Client: The target is RNase III from Glarea lozoyensis: MNRERSIAGAQAILDYTFRNPELCWEALQAKGAGGYPEGNKRLALCGDAVLRLLIVQLWYPTGRTAEHASNVVATTASNDNLAVIGRQFGLPVLINKNPSQKGEVPGVRQIADAVEALLGAAKLDGADETTLEGIMGDTWVVVKEYTCGARENVMMVVT

The starting minibinder is: MISEEEKEESKEIKEELYRGEKIFEKLIEENKDNKEGLEEIFKMLPKFFYEMLILFEKFGFNDELFMEVVKIFRKIKKEIKEARQ

The predicted pose of the binder on its target:
Amino acid sequence: MNRERSIAGAQAILDYTFRNPELCWEALQAKGAGGYPEGNKRLALCGDAVLRLLIVQLWYPTGRTAEHASNVVATTASNDNLAVIGRQFGLPVLINKNPSQKGEVPGVRQIADAVEALLGAAKLDGADETTLEGIMGDTWVVVKEYTCGARENVMMVVT
Amino acid sequence: MISEEEKEESKEIKEELYRGEKIFEKLIEENKDNKEGLEEIFKMLPKFFYEMLILFEKFGFNDELFMEVVKIFRKIKKEIKEARQ
């Protein structure tokens, strides 16, 4: 995928325009792609921390137990859940693969890392908490209707 | 110059894009006072975007047309958010 197209596609998914587009591009890198030996791994680490903090911040006023919060975080931040979210938006098409991945579809962990890395990139780009919550609530962590068998998101569970 | 095959493929992508846009605009209008309906429409957006990406992957990317897809997707998302308040 071309750099400018991948950035434009990711910004559309997040509904966020990066001040530093290189952060967005880095977030879309597979291991060893685009001059990034670890790919997006460092940004994914940042995004994991952001995701967990935002979930806990939404949970705290509910008065529910810490065990409940831990279960919500474990479910929401799991690679399986994040990969479902990423596939839902077509994120695998936007990931820049290294030469050894030619013809391969990105795996669960790679998609999940890209989801977290985009969140981490937005944080480092200067997105405030309201913006990050918007990314999570409206596009990242989808609010789902129960009546269609849609998956619950963390916002519904926390509240 | 764009080949005859590329013109046909771009026409296919354009037709799907604008057909999808028209469907979403109609759905949003029909559901302006129905928050549950607007949420269902919002859940359809990722699939629409994904299907457009698949068409580009299949038929090859045209930068101008791809940026049009991005623009329309962001416009529809904004319209749904404004209708939901």
């Amino acid at each position: 995928m071309n750099r400018e197209r991948s950035i434009a596609g990711a910004q559309a998914i997040l509904d966020y325009t990066f001040r530093n587009p290189e952060l967005c591009w880095e977030a879309l890198q597979a291991k060893g792609a685009g001059g990034y030996p670890e790919g997006n791994k460092r940004l994914a680490l940042c995004g994991d921390a952001v995701l967990r903090l935002l979930i806990v911040q939404l949970w705290y006023p509910t008065g529910r137990t810490a065990e409940h919060a831990s279960n919500v975080v474990a479910t929401t931040a799991s690679n399986d859940n994040l990969a479902v979210i990423g596939r839902q938006f077509g994120l695998p098409v936007l990931i820049n693969k290294n030469p050894s991945q030619k013809g391969e579809v990105p795996g669960v962990r790679q998609i999940a890392d890209a989801v977290e890395a985009l969140l981490g990139a937005a944080k480092l780009d200067g997105a405030d908490e309201t913006t990050l919550e918007g990314i999570m609530g409206d596009t990242w962590v989808v609010v789902k209707e129960y009546t269609c068998g849609a998956r619950e998101n963390v916002m519904m569970v926390v509240t | 110059m764009i080949s005859e095959e590329e013109k046909e493929e771009s026409k296919e992508i354009k037709e799907e894009l604008y057909r999808g846009e028209k469907i979403f605009e109609k759905l949003i209008e029909e559901n302006k006072d129905n928050k549950e309906g607007l949420e269902e429409i919002f859940k359809m957006l990722p699939k629409f975007f994904y299907e457009m990406l698949i068409l580009f992957e299949k038929f090859g990317f045209n930068d101008e047309l791809f940026m049009e897809v991005v623009k329309i997707f962001r416009k529809i998302k904004k319209e749904i958010k404004e209708a939901r308040q």

Consultant: Every structure and verdict on binding here comes from prediction, not measurement.

Client: What does Y50A/K77R do to the binder?

Consultant: Predicted affinity rises sharply, making this the parent sequence. On binder helix 2, Y50 lies against target G90, whereas A50 meets target F89. On helix 3, R77 keeps lysine's hydrogen bonds to the backbone of target A12 and I13 and adds a salt bridge to D15. A closer fit or the charge pair may outweigh the contacts lost by binder F49 and R74.

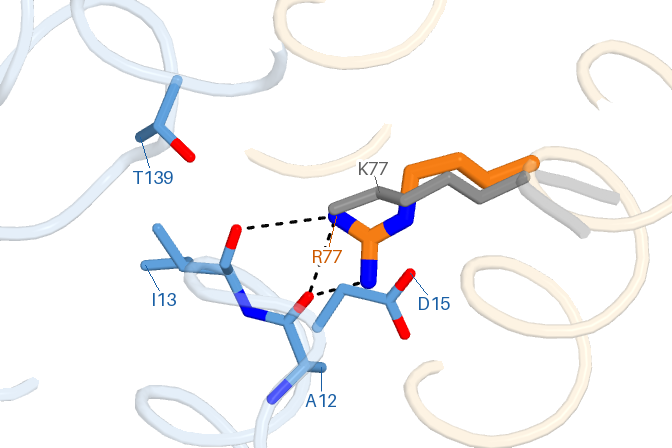
K77R beside target A12, I13, D15 and T139, with the old side chain gray, the new orange and the target blue. Throughout, dashed lines are the polar contacts of just the one model drawn; some don't hold up in repeat predictions, and the text doesn't count them.

Client: And F42S/L53R?

Consultant: That mutant scores far below the parent sequence, with no reliable bound structure. In the parent, binder F42 touches target D138, and L53 covers target G90, V93 and L94. Serine removes bulk, while arginine brings charge to a greasy patch that probably suits it poorly.

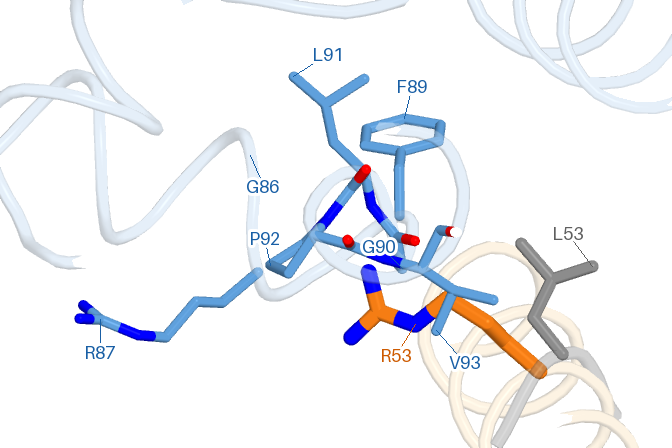
L53R overlaid on the parent's pose, near target G90 and V93.

Client: How about F42M/K47Y/E57D?

Consultant: It is predicted to be very harmful, leaving the binding mode uncertain. Binder F42 loses the ring that meets target D138, K47 enlarges where it only grazes Q88, and E57 shortens beside V93. Both mutants lacking F42 fare badly, though neither isolates it.

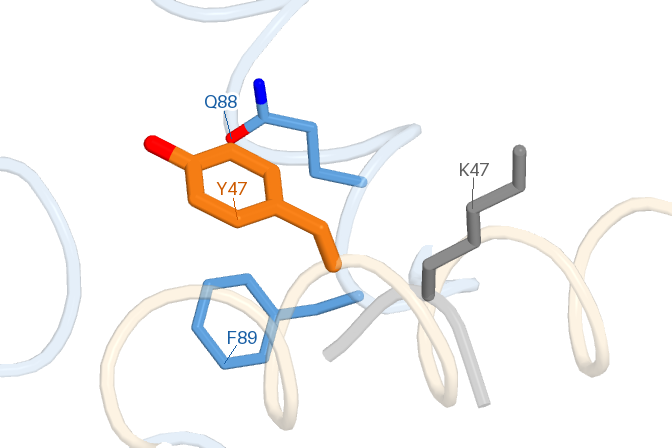
K47Y overlaid on the parent's pose, near target Q88 and F89.

Client: What about L53F/F73Y/K81H?

Consultant: Predicted affinity falls steeply, and no trustworthy complex emerges. Phenylalanine may crowd binder L53's place by target V93 and L94. Binder F73 gains a hydroxyl near target A12 and F89, while histidine, shorter and mostly neutral, is a poor substitute in K81's salt bridges to target D15 and D138.

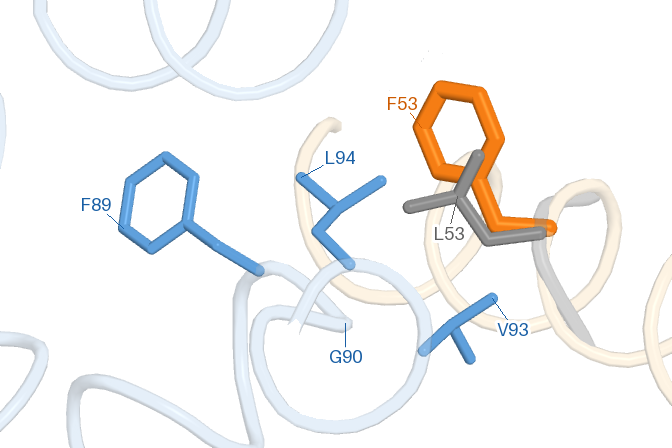
L53F overlaid on the parent's pose, near target F89, G90, V93 and L94.

Client: Does E39D/R84K matter?

Consultant: It is predicted to be harmless, and the parent sequence stays. Both changes preserve charge at the margins: binder position 39 has no lasting contact either way, and position 84 loses only a faint touch on target D138.

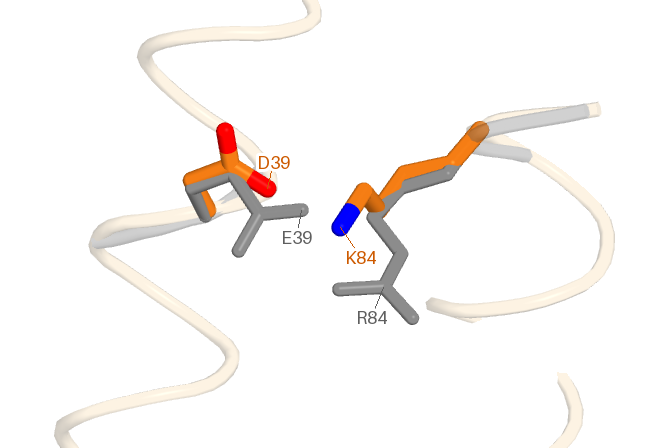
E39D/R84K with the old binder overlaid on the new pose, and no target residue near enough to draw.

Client: What happens with K47L/F66Y/R77Q?

Consultant: The mutant scores far lower and cannot be placed reliably. Binder K47 only skims target Q88, but F66 rests against target R5, where an added hydroxyl may not fit. Glutamine also removes the charge with which R77 pairs with target D15. The blame cannot be divided.

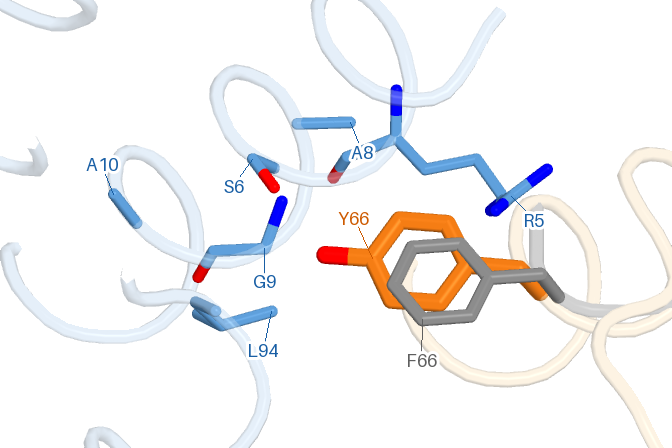
F66Y overlaid on the parent's pose, near target R5, G9 and L94.

Client: And E57R/F61H/R77K?

Consultant: Predicted affinity falls. Binder position 57 still meets target V93 despite its reversed charge. In the binder's loop, F61 lies against target R5 and V93, whereas histidine just brushes R5. K77 keeps the backbone hydrogen bonds but loses the bridge to target D15, and binder E39 now approaches like-charged target E145. Any of these could contribute.

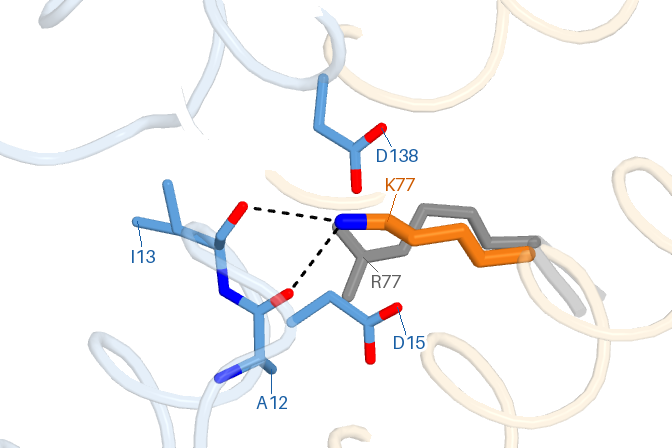
R77K beside target A12, I13, D15 and D138.

Client: How does E39D/P46A/N62S fare?

Consultant: It scores above the parent sequence and replaces it. Binder D39 grazes target Y146, and A46, like proline, touches target F89, perhaps while steadying helix 2. In the loop, S62 and G60 gain backbone hydrogen bonds to target R5. Binder F42 now reaches target F89 and E57 bonds to M1's backbone, though F61's packing against R5 and R77's bridge to D15 disappear. Since E39D appeared in a neutral mutant, the other changes seem likelier causes.

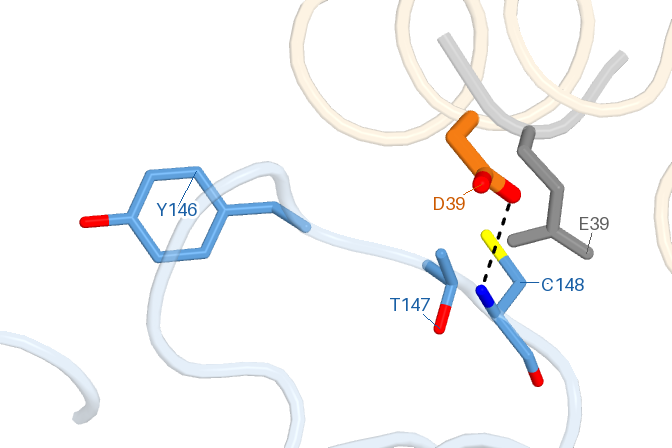
E39D beside target Y146, T147 and C148.

Client: What about S62K/M67L?

Consultant: This pair is predicted to be strongly harmful, with no dependable docking. Lysine brings positive charge to where binder S62 bonds to target R5, possibly repelling it. Branched leucine may also fit against target E4 and A8 less easily than flexible M67.

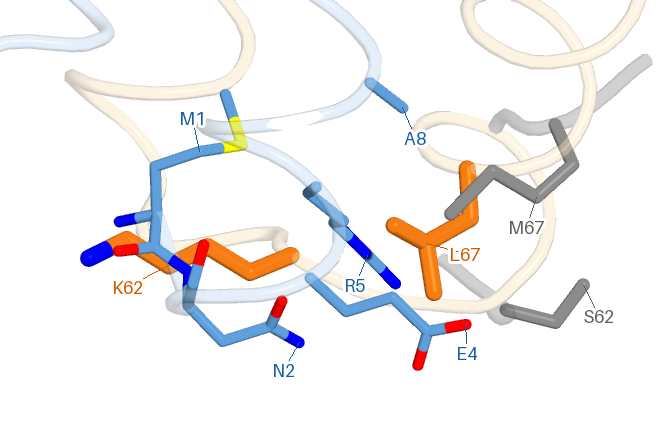
S62K/M67L overlaid on the parent's pose, near target E4, R5 and A8.

Client: And D39T/R77N?

Consultant: Predicted affinity holds level, so the parent sequence remains. Binder T39 loses a glancing contact with target Y146. N77 gives up arginine's hydrogen bonds to target A12, I13, D138 and T139, staying only loosely near A12 and D15. The contacts don't explain this tolerance, but arginine appears dispensable here.

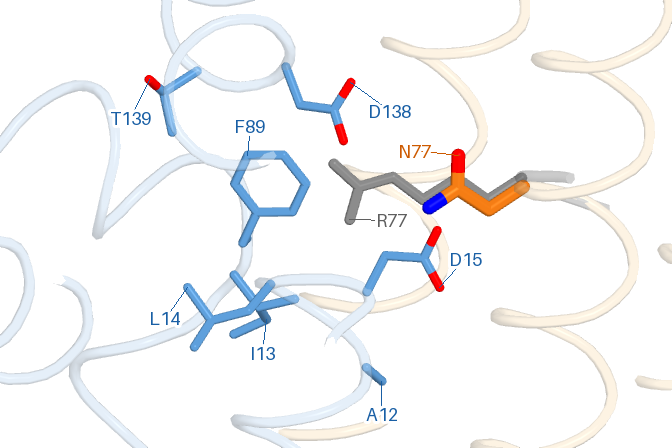
R77N beside target A12, I13, D15, D138 and T139.

Client: What does E40K/E51D/R74K do?

Consultant: It scores about level with the parent sequence, which stays. Binder positions 40 and 51 make no lasting target contact. K74 still touches target A12 but loses arginine's salt bridge to D15 and hydrogen bond to T17, suggesting these links add little.

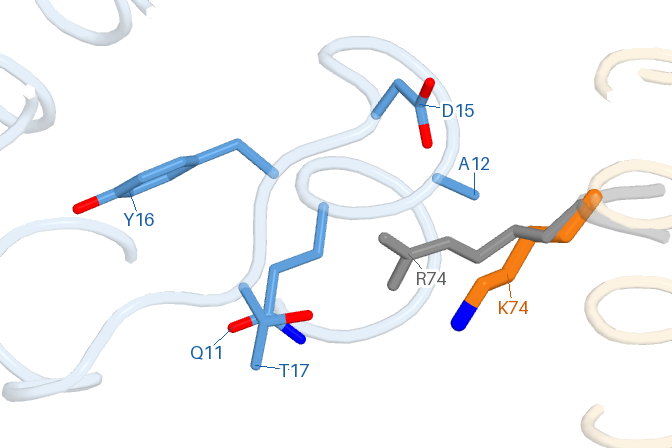
R74K beside target A12, D15 and T17.

Client: How about F73S/R74F/K81N?

Consultant: Predicted affinity falls a long way, and the placement becomes unreliable. Serine strips away binder F73's ring from target A12 and F89. The other changes remove the positive charges facing target D15 and, for K81, D138. Lost packing and lost charge may compound each other.

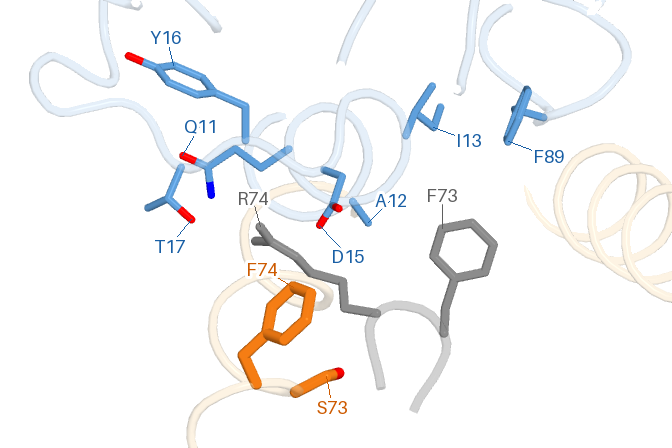
F73S/R74F overlaid on the parent's pose, near target A12, D15 and F89.

Client: And M67H/R74T/R84I?

Consultant: Together they are predicted to be harmless, though they aren't kept. Binder H67 leaves target E4 and A8, T74 only skims A12 and D15, and I84 loses arginine's bridge to E152. These contacts seem expendable, perhaps because exposed charge pairs gain little in water.

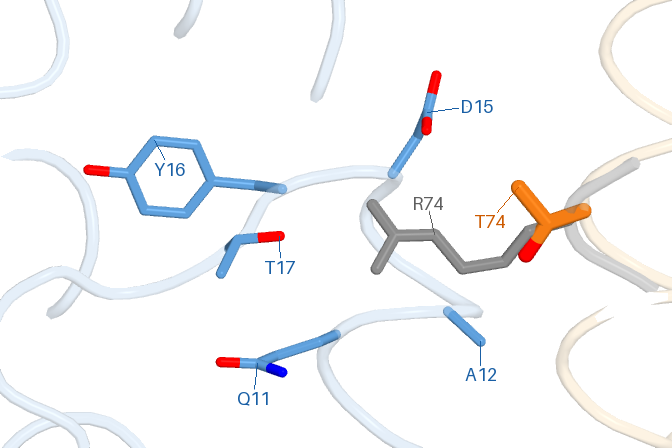
R74T beside target A12, D15 and T17.

Client: What happens with K71N/I72V?

Consultant: The mutant scores far below the parent sequence, without a credible bound arrangement. Neither binder residue has a lasting target contact, so the interface offers no explanation. Both replacements favor helices less, which might unsettle helix 3.

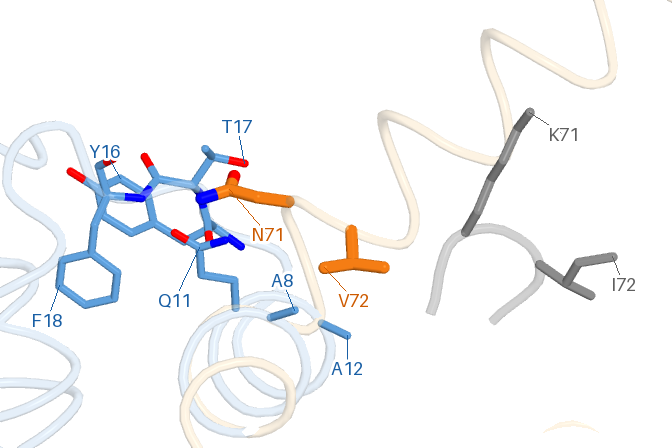
K71N/I72V overlaid on the parent's pose, near target A8, Q11 and A12.

Client: Does F49Y/A50S matter?

Consultant: Predicted affinity hardly moves, and the parent sequence stands. Binder Y49 keeps target I13 and trades contact with A12 for a hydrogen bond to G9's backbone. S50 swaps alanine's packing against target F89 for light touches from R87 to G90. Both sites appear to accommodate a hydroxyl.

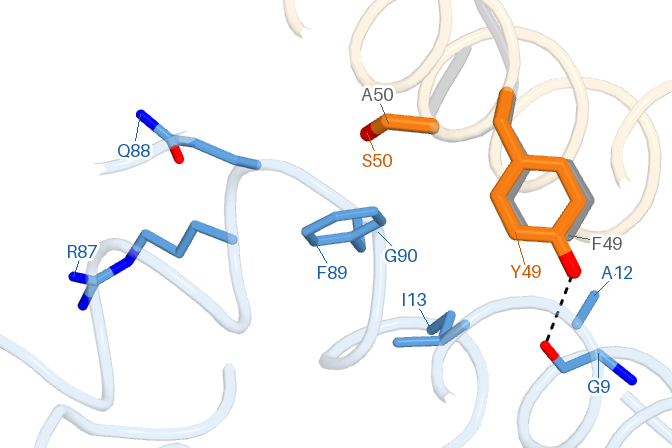
F49Y/A50S beside target G9, A12, I13 and R87 through G90.

Client: And A50S/E57A/G60P?

Consultant: This scores much the same and isn't adopted. Binder S50 meets target F89 and hydrogen-bonds to G90's backbone. A57 loses the bond to target M1 and most contact with V93, while P60 loses the bond to R5. The new bond may compensate, or the old ones may matter little.

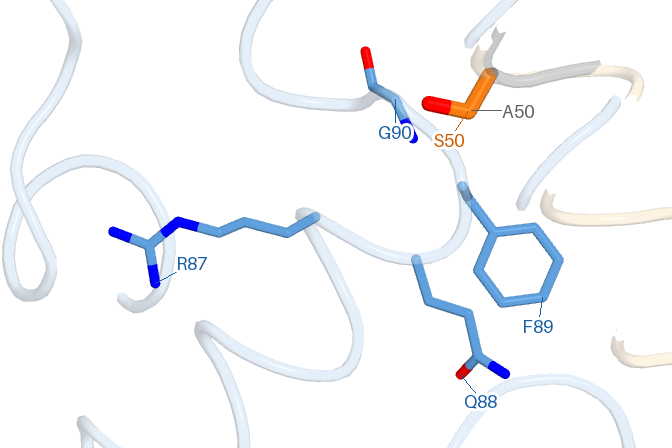
A50S beside target R87, Q88, F89 and G90.

Client: What about F73Y/K81R?

Consultant: The pair is predicted to be harmless, bringing no gain. Binder Y73 keeps target A12 but loses F89, and R81 preserves the bridges to D15 and D138. That points to L53F or K81H as the likelier trouble in the earlier F73Y mutant.

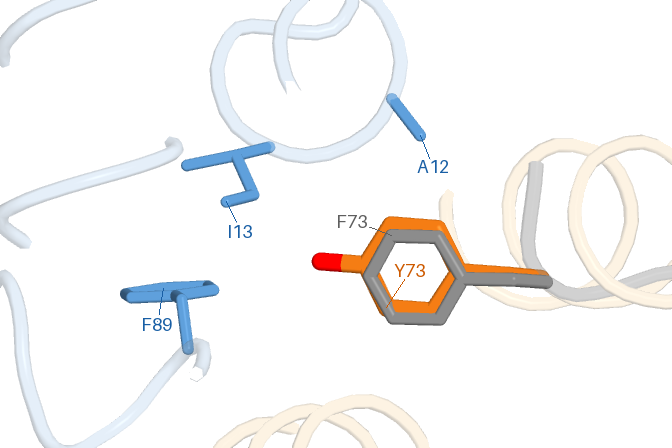
F73Y beside target A12, I13 and F89.

Client: Which design comes out best?

Consultant: The one carrying E39D/P46A/Y50A/N62S/K77R, which scores far above the start and has a confidently predicted interface: MISEEEKEESKEIKEELYRGEKIFEKLIEENKDNKEGLDEIFKMLAKFFAEMLILFEKFGFSDELFMEVVKIFRKIRKEIKEARQ

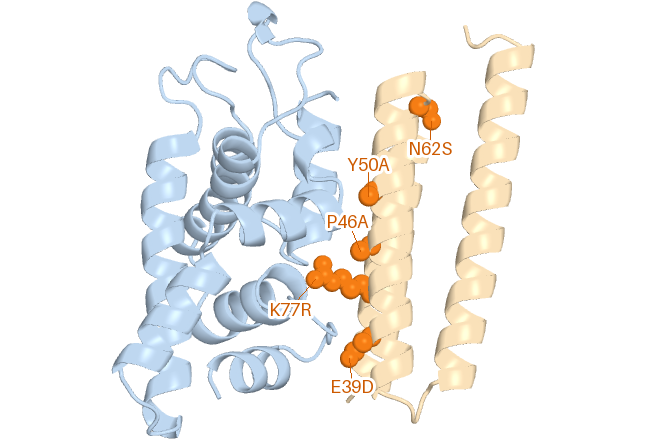
The final complex, with the target pale blue, the binder pale orange and side chains that differ from the start as orange spheres.

Client: So what does this target want from a binder?

Consultant: The predictions favor nonpolar cover over target A12, I13, F89, V93 and L94. On the binder, that means phenylalanine at 42, leucine at 53, aromatic rings at 49 and 73, and small residues at 46 and 50. Around target R5, they favor F61, F66, acidic D63 and a small S62 in a loop offering backbone hydrogen bonds. Lysine or arginine at 81 suits target D15 and D138, while the charges at 74, 77 and 84 seem negotiable.

They argue against charge or extra bulk at 53, positive charge near target R5, stripping the ring and charges from helix 3 together, and casually altering K71 and I72. Because the changes come in groups, each preference remains an inference.